The target is mycothiol acetyltransferase from Rhodobacterales.

Target sequence: MREIDEVTLRQFEARDLDWLVEAHAELYARTEGFDDSFAVLVSAILTDFVDHNDAIWERGWVAERNGWRLGSIFCVKSKDPLQAKLRLFLVQPEAQGLGLGRRLLETCMGFARDRGYAGMQLWTHESHAAACALYAAYGFELTDARPVRNFGVDLVEQTWKISF

Starting nanobody, numbered sequentially along the chain: EVQLQASGGGLVQAGGSLRLSCAASGSLSRNYVLAWYRQSPGKERELVAKSNSLSNTYADSVKGRFTISNDAAKNTVDLQMNSLKPEDTAVYYCNAVQVDRYDPPYTAKWVWGQGTQVTVSS

Predicted starting complex, target first:
């Protein structure tokens, strides 16, 4: 029995909020050197989602295996009602190399297409090379990049977009 | 618009308790995440506790000893610190962050309070 065959994708629920905040904070502190302000930012983003999401047009997913949470992805509305936005894409280290990132991305994009969005956009950091490669492989194009200093480090924030 | 002021610091013996307050000039809503940080001399600022609309969370070093609470009557978010240790000596800061769901994360508005000194003697 393959490990990936035991992974299920379910909808994000409010009970997942604190776990997802800590999962992002721990991963990015270890891999990118982000300071603790990142946890506060992710908490704010997820709190806003819990309080204001439009379930017809927006959805978050959590990947689980035997009750262990392994990853997430979110499709939310943008200011342009025809454009979806991808957020909070995470794959835990122990689940990397199993194709979970591809599966999460396909699920998120599929939801967006099924709802009738004309495209999708996202913000990421240049340093997230594996994610950027995955976005390019799925037809996203880099449309903007700007240097910023956030979370105690210097970063290049990027905007990626796809038309459906 | 929210403005913050941290207060309540002081000198206390190890094992003692202290209550810090973070007063907001505007309304604290469920859409703001409020956090307490501390900074010891020569060290980087670290997150101690944060509060959102669902729960409060704490750094491992203070878990079981520190508690966030809201005081709606005073329009404050307080940090109760019990069983204080000399290593808890620091300037304590409160912070709130507001995000715009339509804008990039780097546009988040960070509001800081002035710090309050906590000194724990051995």
């Amino acid at each position: 029995m393959r490990e990936i065959d035991e992974v299920t994708l379910r909808q994000f629920e409010a009970r997942d909020l604190d776990w997802l905040v800590e999962a992002h904070a721990e991963l990015y502190a270890r891999t990118e050197g982000f300071d603790d302000s990142f946890a506060v930012l992710v908490s704010a983003i997820l709190t806003d989602f819990v309080d204001h999401n439009d379930a017809i047009w927006e959805r978050g997913w959590v990947a689980e295996r035997n009750g262990w949470r392994l990853g997430s992805i979110f499709c939310v509305k943008s200011k342009d009602p025809l454009q979806a936005k991808l957020r909070l894409f995470l794959v835990q280290p122990e689940a990397q190399g199993l194709g979970l990132g591809r599966r999460l991305l396909e699920t998120c994009m599929g939801f967006a297409r099924d709802r009738g969005y004309a495209g999708m956009q996202l913000w990421t950091h240049e340093s997230h090379a594996a994610a950027c490669a995955l976005y390019a492989a799925y037809g996203f194009e880099l449309t903007d990049a700007r240097p910023v200093r956030n979370f105690g480090v210097d970063l290049v924030e990027q905007t990626w977009k796809i038309s459906f | 618009e929210v403005q913050l002021q941290a207060s309540g610091g002081g000198l206390v013996q190890a094992g003692g308790s202290l209550r810090l307050s973070c007063a907001a000039s505007g309304s604290l809503s469920r859409n703001y995440v409020l956090a307490w940080y501390r900074q010891s001399p020569g060290k980087e600022r670290e997150l101690v506790a944060k509060s959102n609309s669902l729960s409060n969370t704490y750094a491992d070093s203070v878990k079981g000893r520190f508690t966030i609470s809201n005081d709606a009557a005073k329009n404050t978010v307080d940090l109760q610190m019990n069983s204080l240790k000399p290593e808890d000596t620091a300037v304590y800061y409160c912070n709130a962050v507001q995000v715009d769901r339509y804008d990039p994360p780097y546009t988040a508005k960070w509001v800081w309070g002035q710090g309050t000194q906590v000194t724990v003697s051995s």

All structures and changes in binding described here are computational predictions, and none has been measured.

The first round alters the binder by K to N at position 50 and P to G at position 104, and its predicted grip on the target loosens. In CDR2, K50 lies against the target's helical V40 and S43, while the shorter N makes no lasting contact. In CDR3, G only grazes the target's W123, where the P ring rested. Either loss could be responsible, and the starting sequence remains the working design.

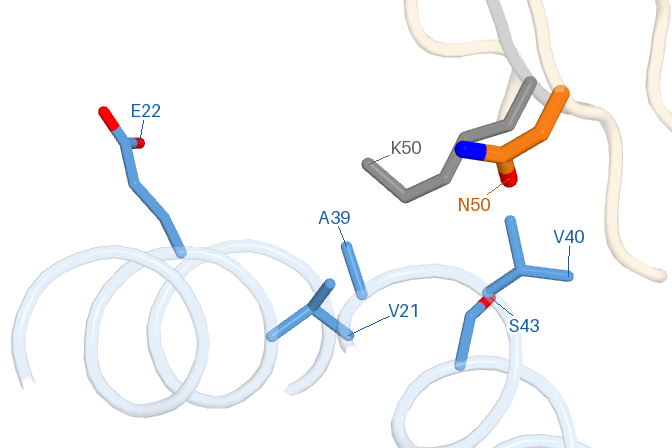
K to N at binder position 50 near target V40 and S43, with the old side chain gray, the new one orange and target residues blue. In every panel, a dashed line is a polar contact in that particular model; the description keeps to bonds found in a majority of the models.

P to G at position 105 improves predicted affinity and is carried forward. This CDR3 residue gives up its contact with the target's W123 and forms a backbone hydrogen bond to R87. The binder's D103 gains a backbone hydrogen bond to target K85, and its Y106 reaches target L41 and H125. G probably frees the loop to settle against the target's strands, outweighing some packing lost elsewhere.

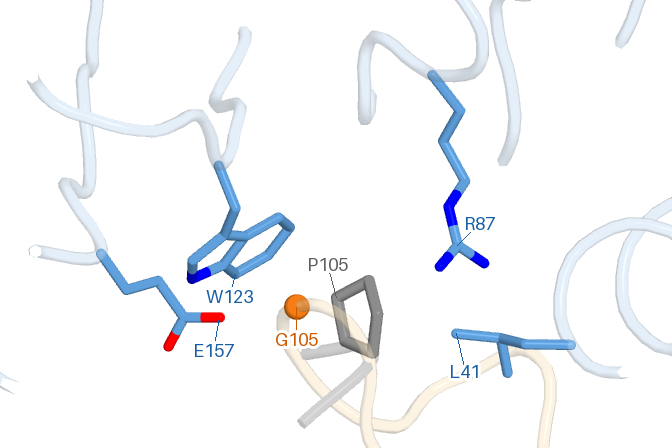
P to G at binder position 105, with target L41, R87, W123 and E157.

With Y to N at position 32 and Y to W at position 106, modelled binding improves, and both join the working design. In CDR1, Y32 has no persistent contact, whereas N sits against the target's A44 and T47. W106 keeps target L41 and F151, leaves H125 and adds F38, I45 and L88, a hydrophobic cluster that should suit its larger ring. The binder's N52 also gains a hydrogen bond to target T47. The gain cannot be assigned to either change alone.

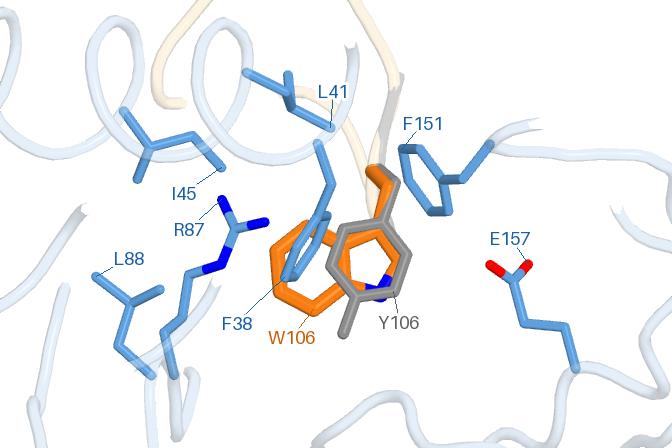
Y to W at binder position 106, with target F38, L41, I45, L88 and F151.

The variant with T to N at position 57, V to M at position 97 and P to I at position 104 is predicted to be a weaker binder and is set aside. N57 gains a hydrogen bond to the target's D18, and M97 adds L41 to its contacts with V40 and A44. I104 trades packing on target W123 for a backbone hydrogen bond to it, and touches K85 and Q121. These gains do not explain the decline, though the binder's R101 does lose its hydrogen bond to the backbone of target H52.

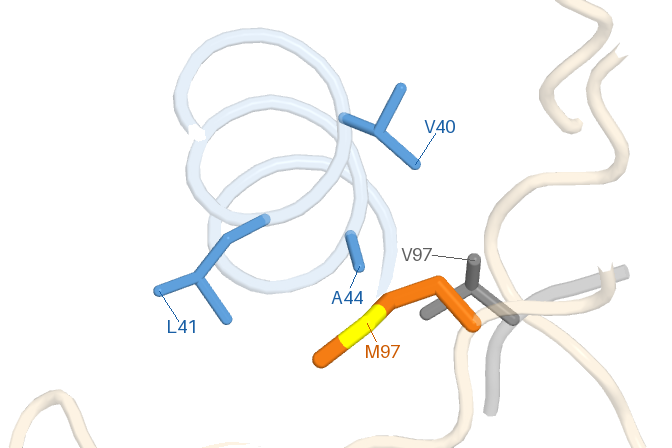
V to M at binder position 97, with target V40, L41 and A44.

For L to V at position 54, the computed verdict is neutral, so L stays. In CDR2, L touches the target's A14, L17 and V50, while V retains only L17. The extra reach of L apparently adds little on this hydrophobic patch.

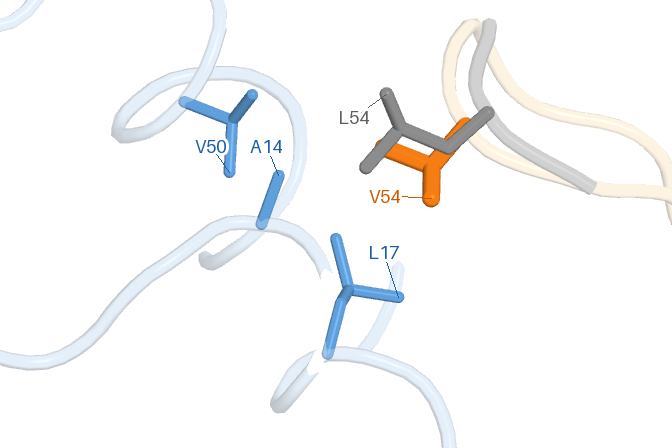
L to V at binder position 54, with target A14, L17 and V50.

When it comes to V to K at position 97, predicted binding gets far worse, and the change is dropped. V lies against the target's V40 and A44, and with K no reliable bound arrangement emerges. A long, charged side chain is probably hard to bury against this nonpolar face of the helix.

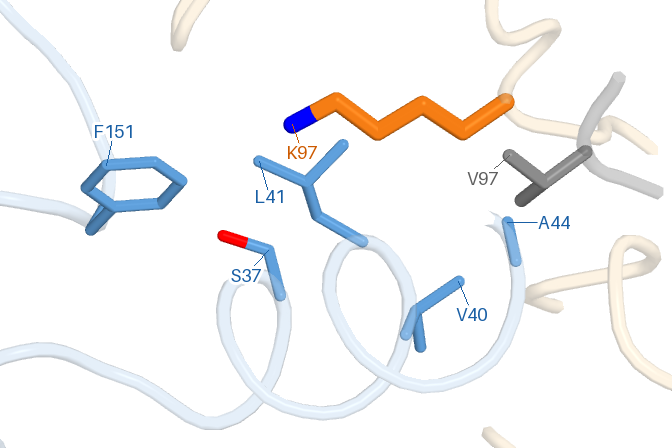
V to K at binder position 97, with target V40, L41 and A44.

Altering the binder by S to D at position 53 and R to K at position 101 loosens its modelled hold, and neither is kept. S53 hydrogen bonds to the target's D51, whereas D brings a negative charge close to that acid. R101 forms salt bridges with target D48 and E58, but K keeps only E58 and sits near the positive K77. Both changes plausibly introduce repulsion.

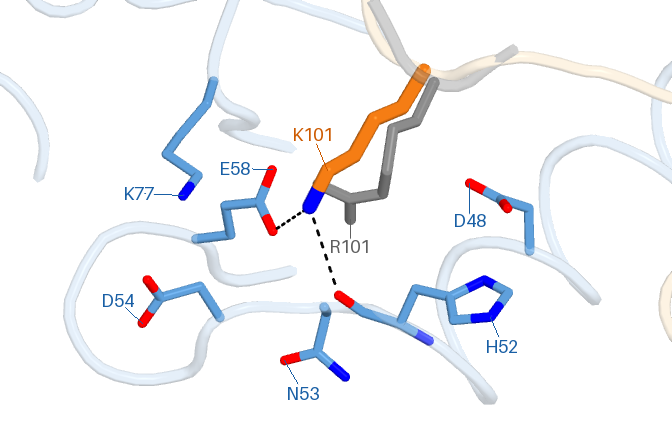
R to K at binder position 101, with target D48, H52, E58 and K77.

Changing V to Y at position 99, R to Y at position 101 and Y to F at position 102 sharply weakens predicted affinity, so the working design stands. Y99 keeps the target's I45 and hydrogen bonds to R87, but leaves A44 and D48. Y101 hydrogen bonds to target E58 yet cannot form the salt bridges of R. F102 keeps target S78 and K79 and loses K77. Removing the positive charge beside D48 and E58 is a likely cost, though it is not tested alone.

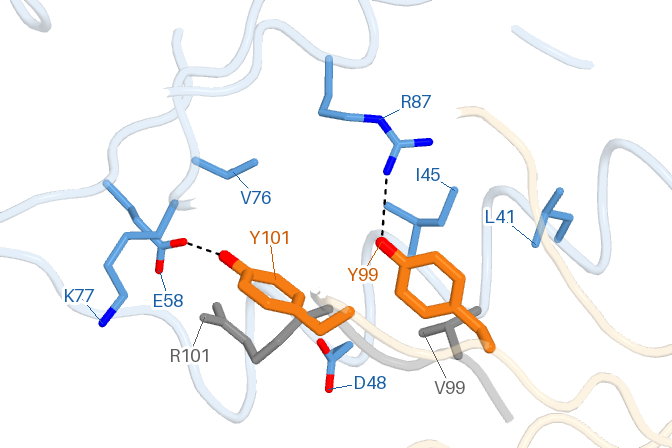
R to Y at binder position 101 and V to Y at position 99, with target I45, D48, E58 and R87.

With V to P at position 33, V to I at position 97 and Y to L at position 102, computed binding deteriorates severely, and all are discarded. Beforehand, V33 and V97 both rest on the target's helix at V40 and A44, and Y102 lies along target K77 to K79. The variant cannot be placed on the target with confidence, leaving no contacts to compare. P might distort the backbone at position 33, but that is conjecture.

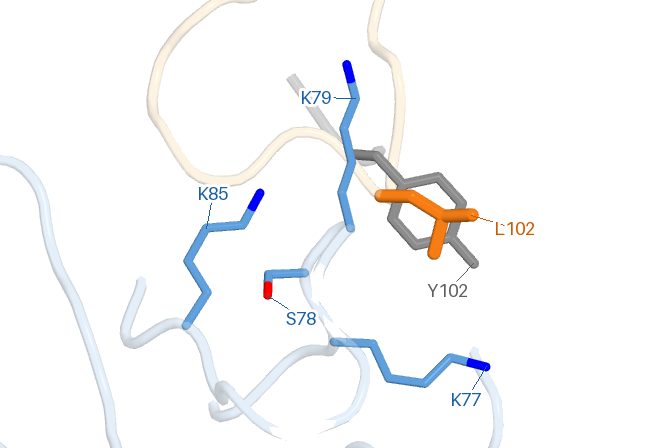
Y to L at binder position 102, with target K77, S78 and K79.

The variant carrying N to F at position 31, N to T at position 52 and L to V at position 54 is a better binder in prediction and becomes the working design. Position 31 has no regular target contact as either residue. T52 stays against the target's T47 without the hydrogen bonds N made to S43 and T47, while the binder's K50 now bonds to S43. V54 touches target L17 and V50. Since V54 alone is neutral, the gain presumably involves the other changes, but the contacts offer no clear explanation.

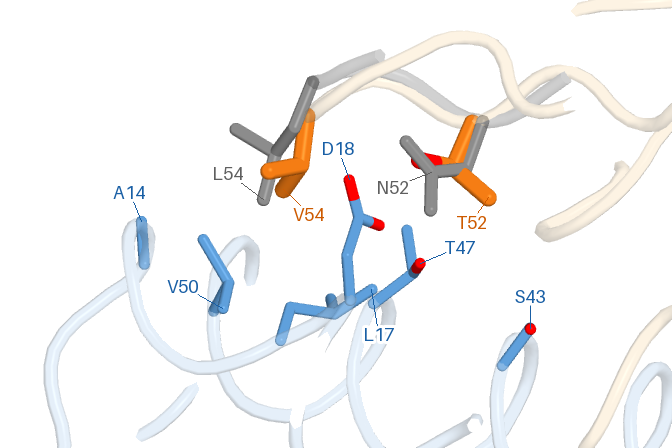
L to V at binder position 54 and N to T at position 52, with target L17, S43, T47 and V50.

The pair V to T at position 97 and W to I at position 106 is computed to be neutral for binding and is not adopted. T, similar in shape to V, still touches the target's V40. I106 leaves the hydrophobic cluster for target W123, T124, H125 and E157, with a backbone hydrogen bond to E157, while the binder's G105 loses its bond to target R87. The loop seems to have an alternative, comparable placement.

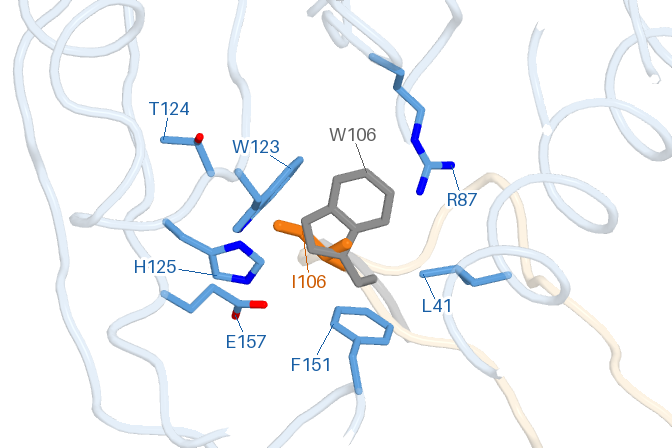
W to I at binder position 106, with target W123, T124, H125 and E157.

As for V to A at position 54 and Y to S at position 102, predicted binding gets worse, and both are dropped. A54 loses the target's V50 and only brushes L17, while S102 keeps K79 but loses S78. The binder's R101 and D103 also lose hydrogen bonds to target H52 and K85, respectively. The smaller side chains may leave too little surface in contact.

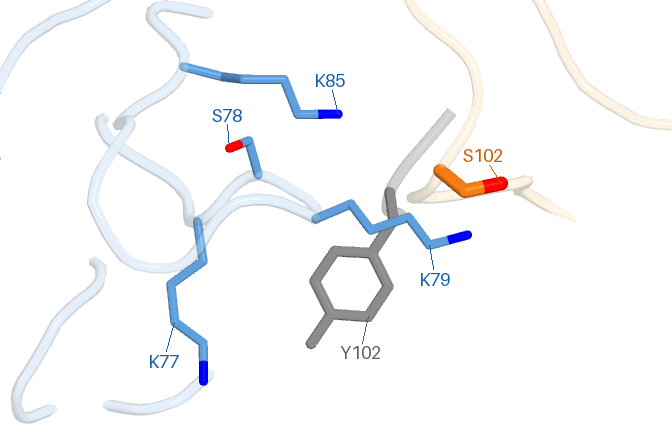
Y to S at binder position 102, with target S78, K79 and K85.

The binder is altered by V to F at position 33, which loosens its predicted grip, so V stays. F keeps the target's V40 and S43 but loses A44. The binder's framework residue L47 also loses its packing on target D36 and V40 and its backbone hydrogen bond to D36. The bulky ring probably pushes the neighbouring framework away from the helix.

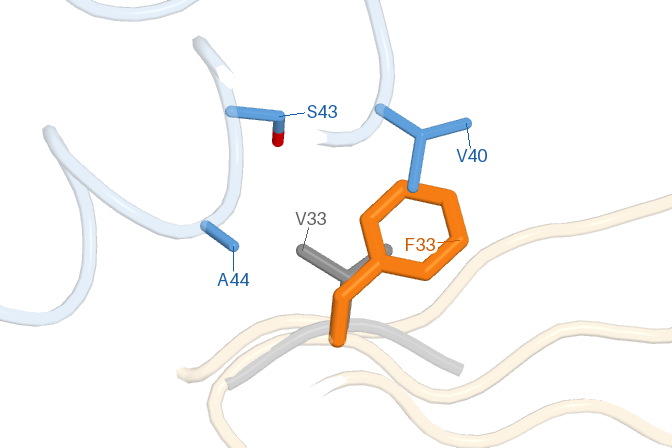
V to F at binder position 33, with target V40, S43 and A44.

Together, S to T at position 55, Y to G at position 102 and P to L at position 104 weaken modelled affinity and are not retained. T55 preserves the hydrogen bond to the target's D18, and L104 adds Q121 to its contact with W123. G102, however, only skims target S78 and K79, and the binder's R101 loses its bond to the backbone of target H52. Losing both the Y and P rings may unsettle CDR3, but their effects cannot be separated.

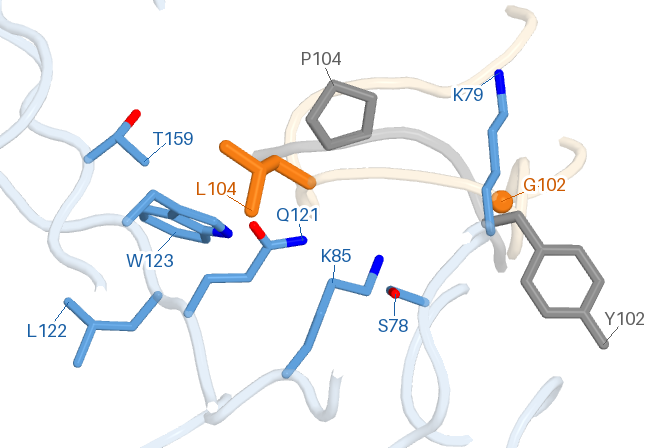
Y to G at binder position 102 and P to L at position 104, with target S78, K79, Q121 and W123.

With N to Y at position 32 and V to L at position 54, both returns to starting residues, predicted binding deteriorates greatly, and the working design is unchanged. L54 touches the same target residues as V. Y32 keeps the target's A44 and T47 and adds hydrogen bonds to D48 and H52, but the binder's T52 and S53 lose their contacts with target T47 and D51. Given the earlier equivalence of L and V, Y32 is the likelier cause, perhaps by displacing CDR2.

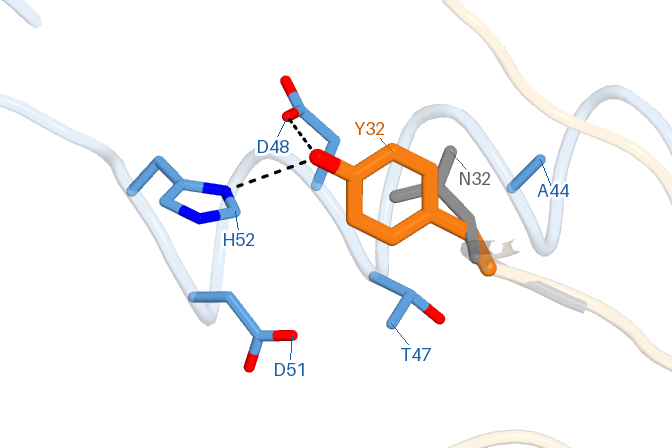
N to Y at binder position 32, with target A44, T47, D48 and H52.

The variant with S to L at position 53 is predicted to bind about as well as the working design, which keeps S. L exchanges the hydrogen bond to the target's D51 for packing against T47 and D51. That bond therefore looks replaceable, at least by an uncharged side chain.

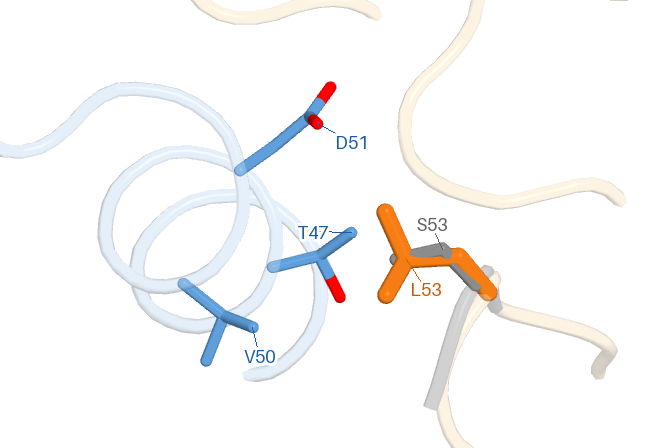
S to L at binder position 53, with target T47, V50 and D51.

For K to E at position 109, the modelled effect on binding is neutral, and K is retained. Neither side chain at this CDR3 position holds a contact with the target, which probably explains why reversing the charge matters so little.

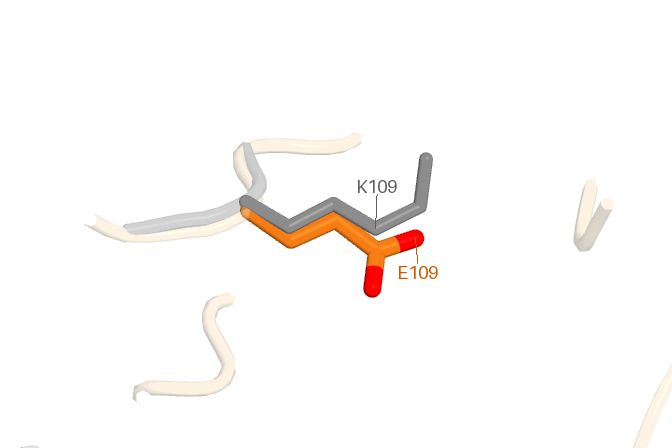
K to E at binder position 109, with no target residue close enough to be drawn.

When it comes to Y to L at position 102, expected binding stays where it is, and Y remains. L covers the target's S78 and K79 as Y does, adds K77 and forms a hydrogen bond with K79 between backbones. The binder's D103 also gains a salt bridge to target K79. An aromatic ring seems unnecessary here, and the earlier collapse involving L102 more likely reflects the changes at positions 33 and 97.

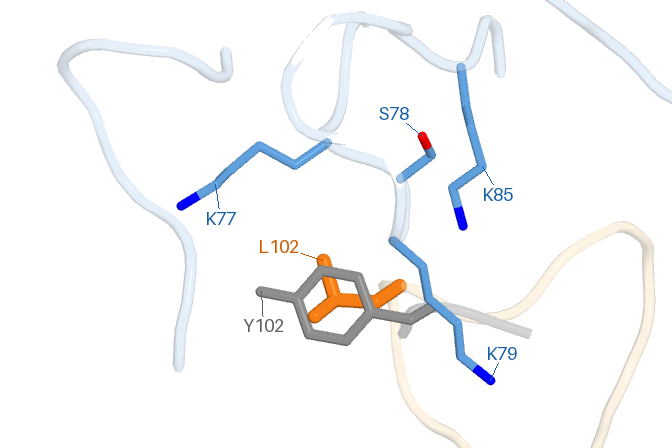
Y to L at binder position 102, with target K77, S78 and K79.

The best design overall comes from round ten, with a confidently modelled interface and predicted binding far better than at the start. It carries F31, N32, T52, V54, G105 and W106.

Final sequence: EVQLQASGGGLVQAGGSLRLSCAASGSLSRFNVLAWYRQSPGKERELVAKSTSVSNTYADSVKGRFTISNDAAKNTVDLQMNSLKPEDTAVYYCNAVQVDRYDPGWTAKWVWGQGTQVTVSS

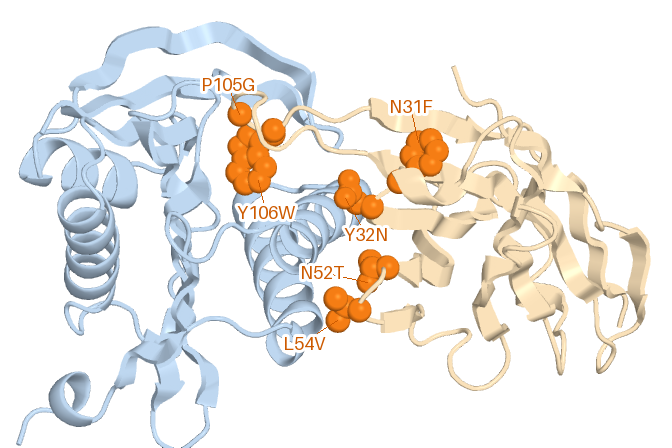
The whole final complex, with the target pale blue, the binder pale orange and side chains that differ from the start as orange spheres.

The predictions favor a binder that fits closely along the target's helix from D36 to H52 while CDR3 reaches the adjacent strands. Around target V40 and A44, they favor compact, uncharged side chains at binder positions 33, 97 and 99, supported by the binder's L47, K50 and W110. F at 33 and K at 97 are each unfavorable alone, and N looks preferable to Y at 32.

In CDR3, the clearest gain comes from G at 105, whose backbone bonds to target R87. The favored loop also has R101 bridging target D48 and E58, a sizeable residue such as Y or L at 102 against target S78 and K79, and P104 on target W123, although replacements at 101 and 104 are tested only in combination. W106 suits the hydrophobic cluster around target L41 and F151, but may not be the only solution.

In CDR2, the predictions favor V or L at 54 against target L17, a hydrogen bond from 55 to target D18, and an uncharged residue at 53 beside target D51. They argue against crowding the helix, placing like charges together, or judging a change by its added contacts without checking what its neighbours lose.